# Side-chain swaps in a minibinder against a phage tail protein

The target is a phage tail protein from Oxalobacteraceae, possibly a single domain of it.

Target sequence: MSKQKIKVKLGNAPKNFKKVVEIVLLSGVIGEIEMSFIYRTRKQFAELVDERMAAAAEAEKVEAEKQSELETAGAAGGAPAVVKSKTVLDWFNEADEGNAAYVLKIADGWDLDDPFTEKSLLQLENENPGALNAIATVYRTAVAEARTKN

Starting binder: GPKKEYRRMLRKEIRKFERKVRKTLRKIRKAIRRGGDSGEEIARLLLRLIQIFLRFDLILDIFADMAVLVFN

A model of the two together, with the target as the first chain:
């Protein structure tokens, strides 16, 4: 299929662009979601990457401080701090929430009948594991394709 | 340049991940050697190990995004 060509105009970049994301449904059938992704310039995409790195670094710092406190308490001979154990469900809920938040930053809609919200994204992931990652990967691929061809 | 810096940052993250895994596995082995009822400590350490893997998965996603900026 040949690529569509248009005349380039400065300052007229679209707010969004459409891409189809393929996911494997629980039935094993391939489902399609047409996402409306947010257009980002190279500089804006770099800002998004910087934000994610900063958030990850802060989370690591907090966790490292928590681990150091637990080790110090144990070395002093006191009873270990009672730490409420996270369940397997807790781990996936936290990861899914992070992935849903990211999807809300890179897209502003989809062609599903459900509203484009965090609740819907979490339901999508719960029913179709890997769906949020597939959405994020299509966005990355789309950004990479534009840069490669230019 | 940017490509060399990217590789340096990625290697640093990989080494950090490896150290965290190694340290946590060592603590698990130590708890096993102590014997007795160390089940709660081992469970907490297994949770910690899984959290280390989940964080590293996020780091790899971020580096995949960064690669678009650096190599394309």
């Amino acid at each position: 299929m040949s690529k569509q060509k248009i005349k380039v105009k400065l300052g007229n970049a679209p707010k969004n662009f459409k891409k189809v994301v393929e996911i494997v449904l629980l039935s094993g059938v391939i489902g399609e979601i047409e996402m409306s992704f947010i257009y980002r310039t190279r500089k804006q995409f770099a800002e998004l990457v910087d934000e994610r790195m900063a958030a990850a670094a802060e989370a690591e710092k907090v966790e490292a401080e928590k681990q150091s406190e637990l080790e110090t308490a144990g070395a002093a001979g006191g009873a270990p701090a009672v730490v409420k154990s996270k369940t397997v469900l807790d781990w996936f809920n936290e990861a899914d929430e992070g992935n849903a938040a990211y999807v809300l930053k890179i897209a502003d809609g989809w062609d599903l009948d459900d509203p484009f919200t965090e609740k819907s994204l979490l339901q999508l992931e719960n029913e179709n594991p890997g769906a949020l990652n597939a959405i994020a990967t299509v966005y990355r691929t789309a950004v990479a394709e534009a840069r490669t061809k230019n | 340049g940017p490509k060399k810096e990217y590789r340096r940052m990625l290697r640093k993250e990989i080494r950090k991940f490896e150290r965290k895994v190694r340290k946590t596995l060592r603590k698990i082995r130590k708890a096993i050697r102590r014997g007795g009822d160390s089940g709660e400590e081992i469970a907490r350490l297994l949770l910690r190990l899984i959290q280390i893997f989940l964080r590293f998965d996020l780091i790899l996603d971020i580096f995949a995004d960064m690669a678009v900026l650096v190599f394309n």

Every structure and outcome here comes from computation, not from an assay.

## Ile14 to Val and Asn72 to Ser

The binder with Ile14 to Val and Asn72 to Ser is predicted to bind about as well as the reference, meaning the best design so far, here the starting one. Position 14, in the binder's first helix, makes no lasting contact either way. At the binder's tip, Asn72 lies against target Arg147 and hydrogen-bonds to it through the backbone, whereas Ser only grazes target Ala144. Neither swap is kept.

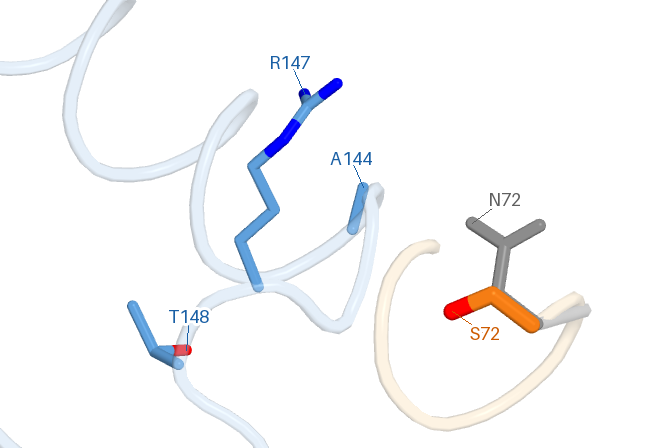
Asn72 to Ser, with the old side chain in gray, the new one in orange and target Ala144, Arg147 and Thr148 in blue. Here and below, any dashes link polar atoms that lie close in one sampled model; some don't hold up in repeat predictions, and the text doesn't count them.

## Asp61 to Ser

Asp61 to Ser, in the binder's second helix, is neutral for predicted affinity. Ser retains the backbone hydrogen bond to target Arg140 and adds hydrogen bonds to target Arg52, while binder Phe63 loses touch with target Met53. A negative charge seems unnecessary here, but the reference keeps Asp.

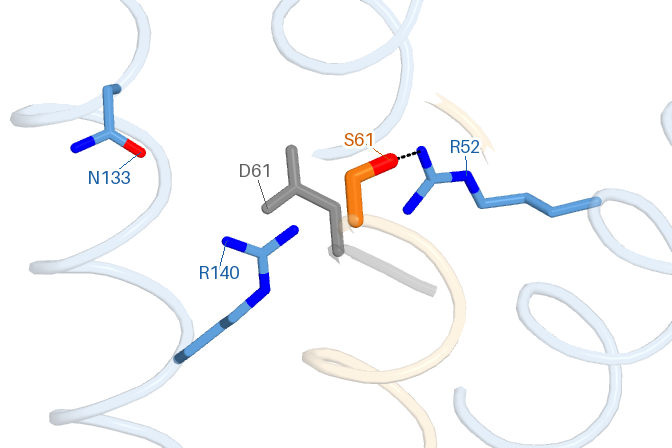
Asp61 to Ser with target Arg52, Asn133 and Arg140.

## Leu47 to Gly

Predicted binding after Leu47 to Gly is better than that of the reference. Leu rests on target Trp91; Gly instead makes a backbone hydrogen bond to it, and binder Ile50 gains contact with target Val88. Gly usually costs a helix some stability, but removing the side chain may let the second helix settle closer to the target. This mutant becomes the reference.

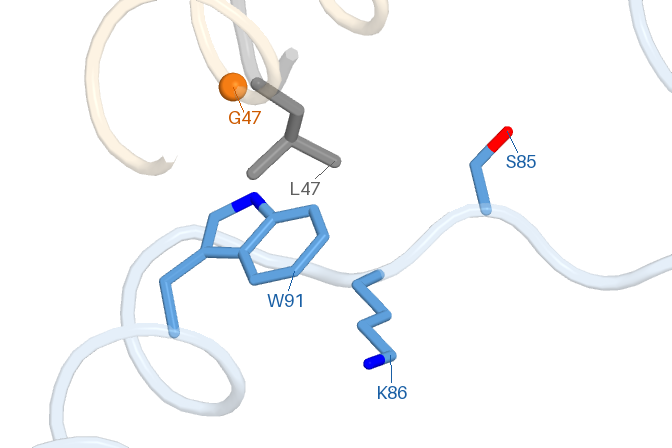
Leu47 to Gly with target Ser85, Lys86 and Trp91.

## Asn72 to Thr

With Asn72 to Thr, the binder is expected to match the reference. Asn now only brushes target Ala144 and Arg147, while Thr hydrogen-bonds to Arg147 and nestles against it and target Thr148. Farther away, binder Ile50 and Leu54 lose contact with target Val88 and Phe92. A more engaged tip brings no net benefit, and Asn stays.

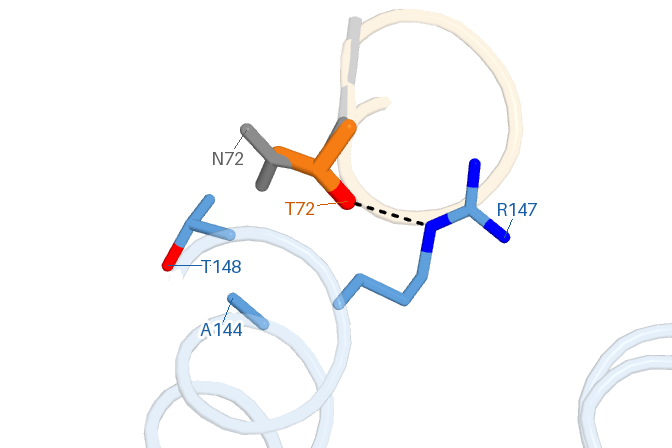
Asn72 to Thr with target Ala144, Arg147 and Thr148.

## Ile62 to Glu

Ile62 to Glu sharply reduces predicted affinity. Ile, in the second helix, sits against target Arg52 and Met53. The mutant yields no reliable bound arrangement, so its contacts cannot be read. Glu might seem a natural partner for Arg, but Arg's stem and Met's side chain offer a greasy surface where burying a charge is probably costly. Ile remains.

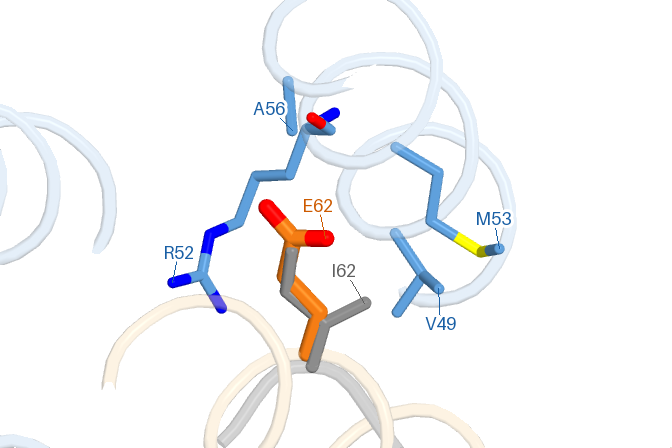
Ile62 to Glu with target Val49, Arg52, Met53 and Ala56.

## Ala64 to Trp

Modelled binding after Ala64 to Trp is worse than the reference's. Both side chains lean on target Arg140, so the large ring finds no new partner. Binder Asp61 gains salt bridges to target Arg52 and Arg140, but binder Arg55 loses its bridge to target Glu60, and binder Ile50 and Leu54 lose some packing. The bulk may nudge the whole helix. Ala stays.

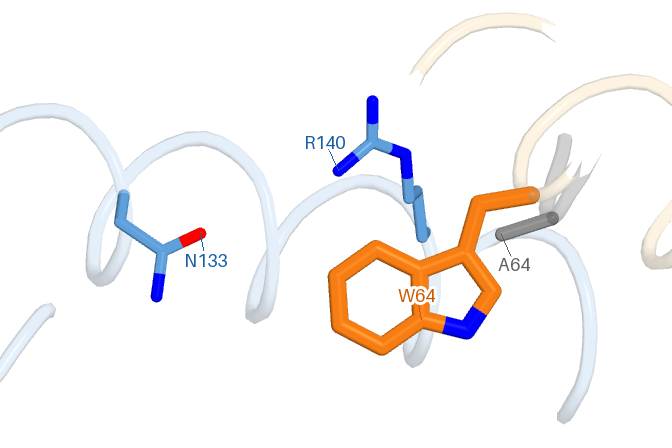
Ala64 to Trp with target Asn133 and Arg140.

## Asp61 to Gln

The Asp61 to Gln mutant is a weaker predicted binder than the reference. Gln hydrogen-bonds to target Asn99, and the backbone bond to target Arg140, shared by Asp and Ser, disappears. Binder Arg55 also shifts from target Glu60 to Glu63, near the like charge of target Lys86. Position 61 appears to suit a short polar side chain, and Asp is retained.

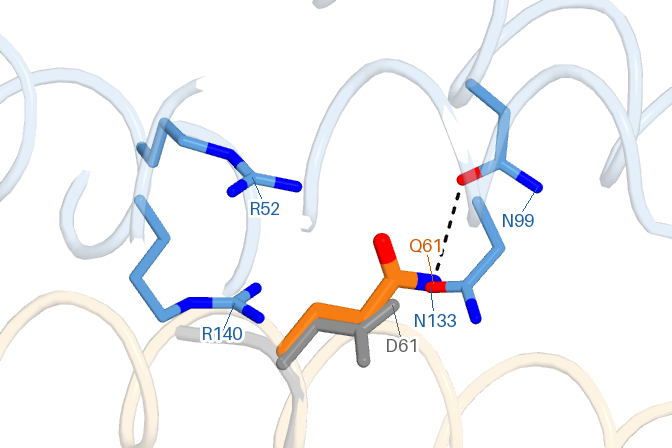
Asp61 to Gln with target Arg52, Asn99, Asn133 and Arg140.

## Lys27 to Arg

Lys27 to Arg leaves computed affinity essentially unchanged. Both residues reach from the first helix to form a salt bridge with target Glu71. Arg also lies against that residue, but the extra contact earns nothing evident, so the reference stands.

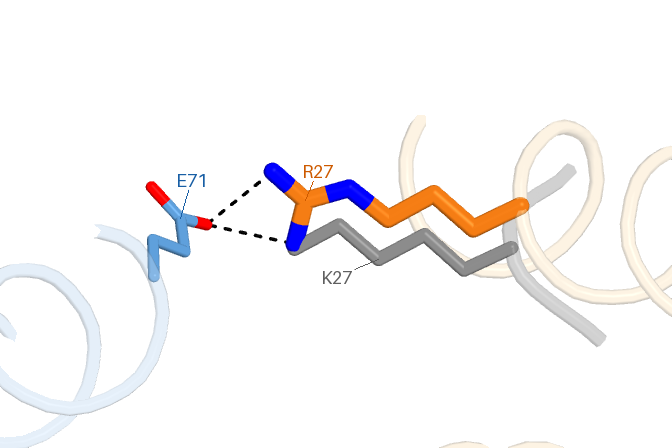
Lys27 to Arg with target Glu71.

## Leu54 to Gln

After Leu54 to Gln, predicted binding falls below that of the reference. Leu, in the second helix, fits against target Trp91, Phe92 and Ala95. Gln only skims Trp91 and Ala95, and binder Ile50 and Gln51 lose packing too. A polar amide is probably a poor cover for this hydrophobic patch, and Leu stays.

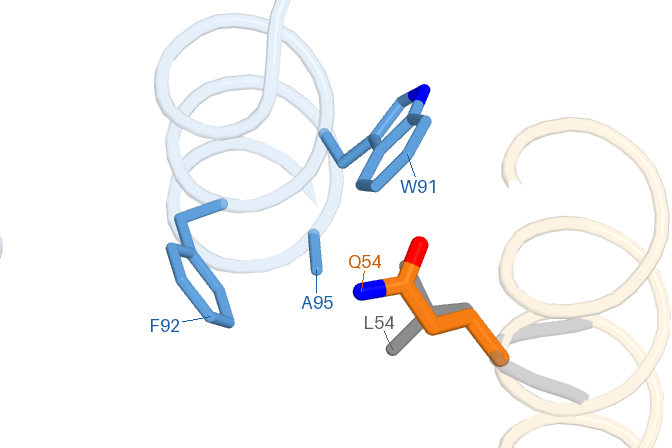
Leu54 to Gln with target Trp91, Phe92 and Ala95.

## Lys23 to Pro and Ala64 to Lys

The binder with Lys23 to Pro and Ala64 to Lys is predicted to be weaker than the reference. Lys23's faint contact with target Glu71 vanishes, as does binder Lys27's salt bridge to it. Lys64 touches target Arg140, as Ala does. Pro may distort the first helix, and Lys puts a positive charge beside another, but the pairing prevents blaming either alone. Both are dropped.

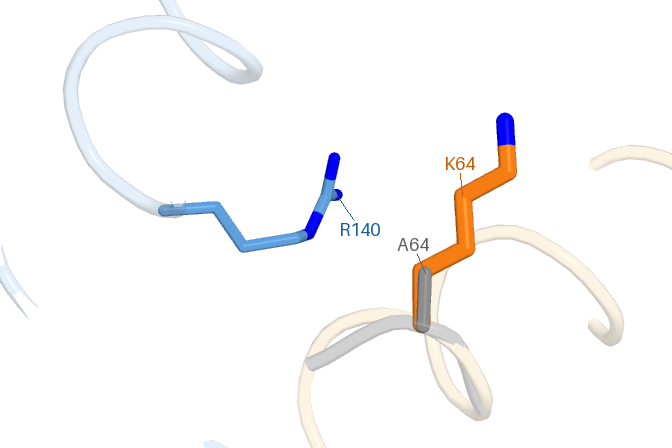
Ala64 to Lys with target Arg140.

## Val68 to Tyr

Val68 to Tyr lowers predicted affinity. Val, late in the second helix, tucks against target Phe45, Arg140 and Ala144. Tyr keeps the last two but misses Phe45, and binder Asp61 trades its backbone bond to Arg140 for salt bridges with target Arg52 and Arg140. The ring may be too large for this niche, so Val remains.

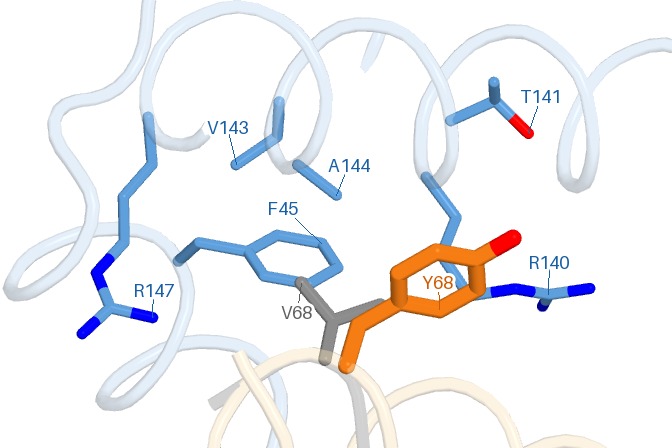
Val68 to Tyr with target Phe45, Arg140, Val143, Ala144 and Arg147.

## Arg55 to Phe

Binding after Arg55 to Phe is computed to be better than the reference's. Arg, in the second helix, forms a salt bridge with target Glu60 and a hydrogen bond to the backbone of target Ala56. Phe gives up both and lies against those same residues. Exposed salt bridges often contribute little because water competes for the charges, so covering Ala56 and the stem of Glu60 may be worth more. This mutant is the new reference.

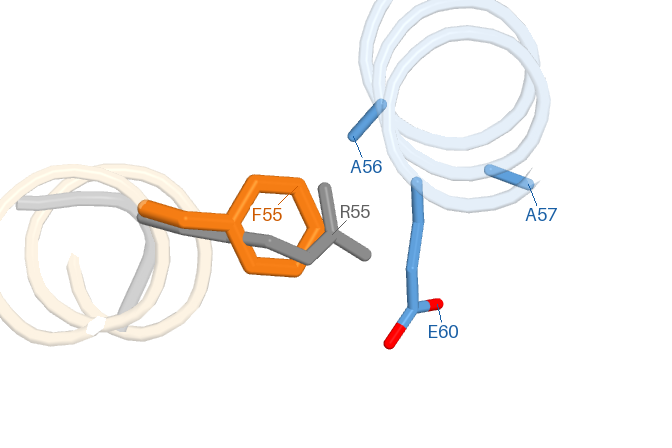
Arg55 to Phe with target Ala56, Ala57 and Glu60.

## Arg48 to Ala

Carrying Arg48 to Ala, the binder is expected to be weaker than the reference. Arg extends from the second helix to pair with target Glu63 and rest on target Gln67. Ala does neither and only brushes target Trp91; binder Lys23 also loses a salt bridge to target Glu71. The loss of charge, of bulk or of both could be responsible. Arg is retained.

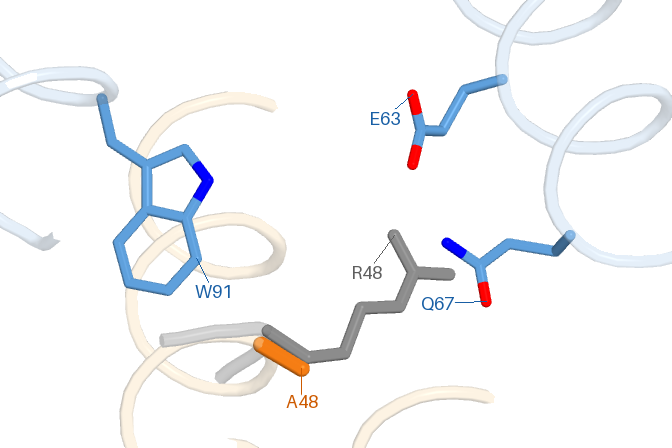
Arg48 to Ala with target Glu63, Gln67 and Trp91.

## Lys27 to Met

Lys27 to Met is neutral for modelled affinity. The salt bridge to target Glu71 gives way to a glancing contact. With Lys, Arg and Met all faring alike, that bridge seems dispensable. The reference keeps Lys.

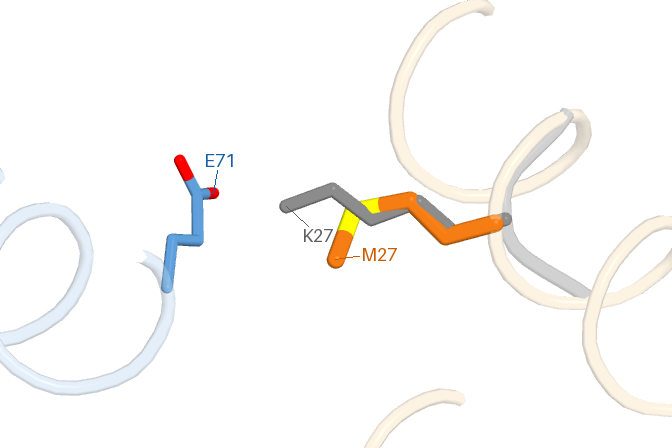
Lys27 to Met with target Glu71.

## Arg48 to Phe and Gln51 to Gly

Predicted binding after Arg48 to Phe and Gln51 to Gly is better than that of the reference. Phe48 forfeits the salt bridge to target Glu63 but lies against target Gln67 and Trp91. Gln51 hydrogen-bonds to Glu63 and touches Trp91, whereas Gly hardly reaches the target. Binder Arg44 gains a hydrogen bond to Gln67 and contact with target Leu70.

Gly may make room for the ring, and the contrast with Ala48 suggests that bulk matters more than charge there. Neither swap is tested alone, however, so the credit belongs to the pair. Both enter the reference.

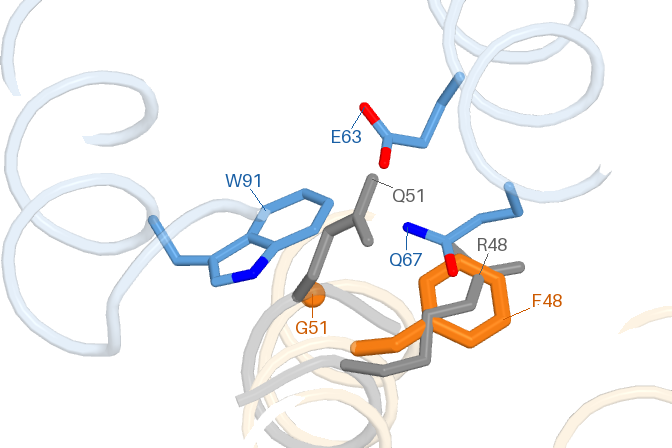
Arg48 to Phe and Gln51 to Gly with target Glu63, Gln67 and Trp91.

## Ile62 to His

The Ile62 to His mutant is a far weaker predicted binder than the reference. His still contacts target Arg52 and Met53 and even adds hydrogen bonds to Arg52. Elsewhere some contacts form and others break, including binder Phe48's with target Trp91, but these hardly explain so large a drop. Taken with Glu, the result suggests that this site needs a nonpolar side chain. Ile stays.

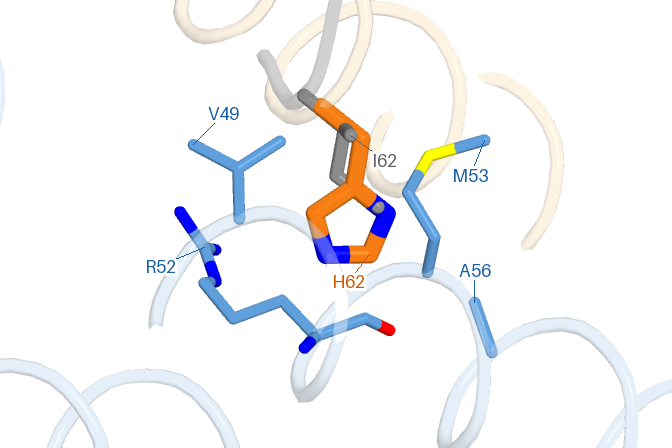
Ile62 to His with target Val49, Arg52, Met53 and Ala56.

## What the target wants

The best design carries Leu47 to Gly, Arg48 to Phe, Gln51 to Gly and Arg55 to Phe. Its modelled interface is confident, and it is predicted to bind far better than the starting design.

Final binder: GPKKEYRRMLRKEIRKFERKVRKTLRKIRKAIRRGGDSGEEIARLLGFLIGIFLFFDLILDIFADMAVLVFN

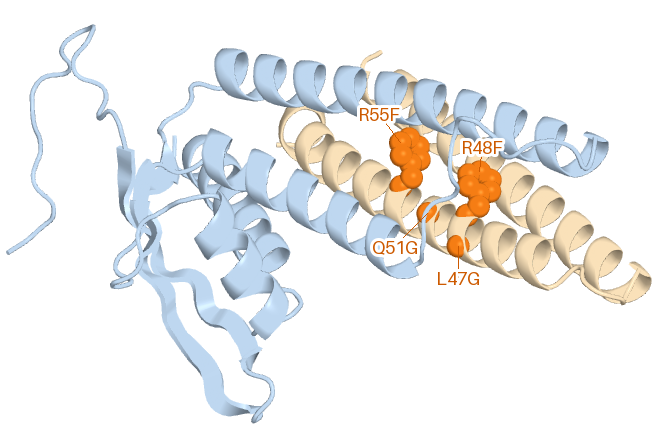
The final complex, with the target in pale blue, the binder in pale orange and side chains that differ from the start as orange spheres.

The binder's second helix carries most of the interface, and the predictions favor close, largely nonpolar packing along it. Around target Trp91, they favor Gly47, Phe48 paired with Gly51, and hydrophobic Leu54. They prefer Phe55 against target Ala56 and Glu60, and above all Ile62 against target Arg52 and Met53. Near target Arg140, they favor compact binder residues: Asp or Ser at 61, Ala at 64 and Val at 68.

Binder Asp65, bridging target Arg52 and Arg140, and binder Leu69, against target Phe45, Ala46 and Val49, also look central, though neither is varied. Binder positions 27 and 72 tolerate the swaps tried.

The predictions argue against polar side chains at binder positions 54 and 62, large rings at 64 and 68, Gln at 61 and Ala at 48. On this target, a snug fit appears to count for more than an added hydrogen bond or salt bridge.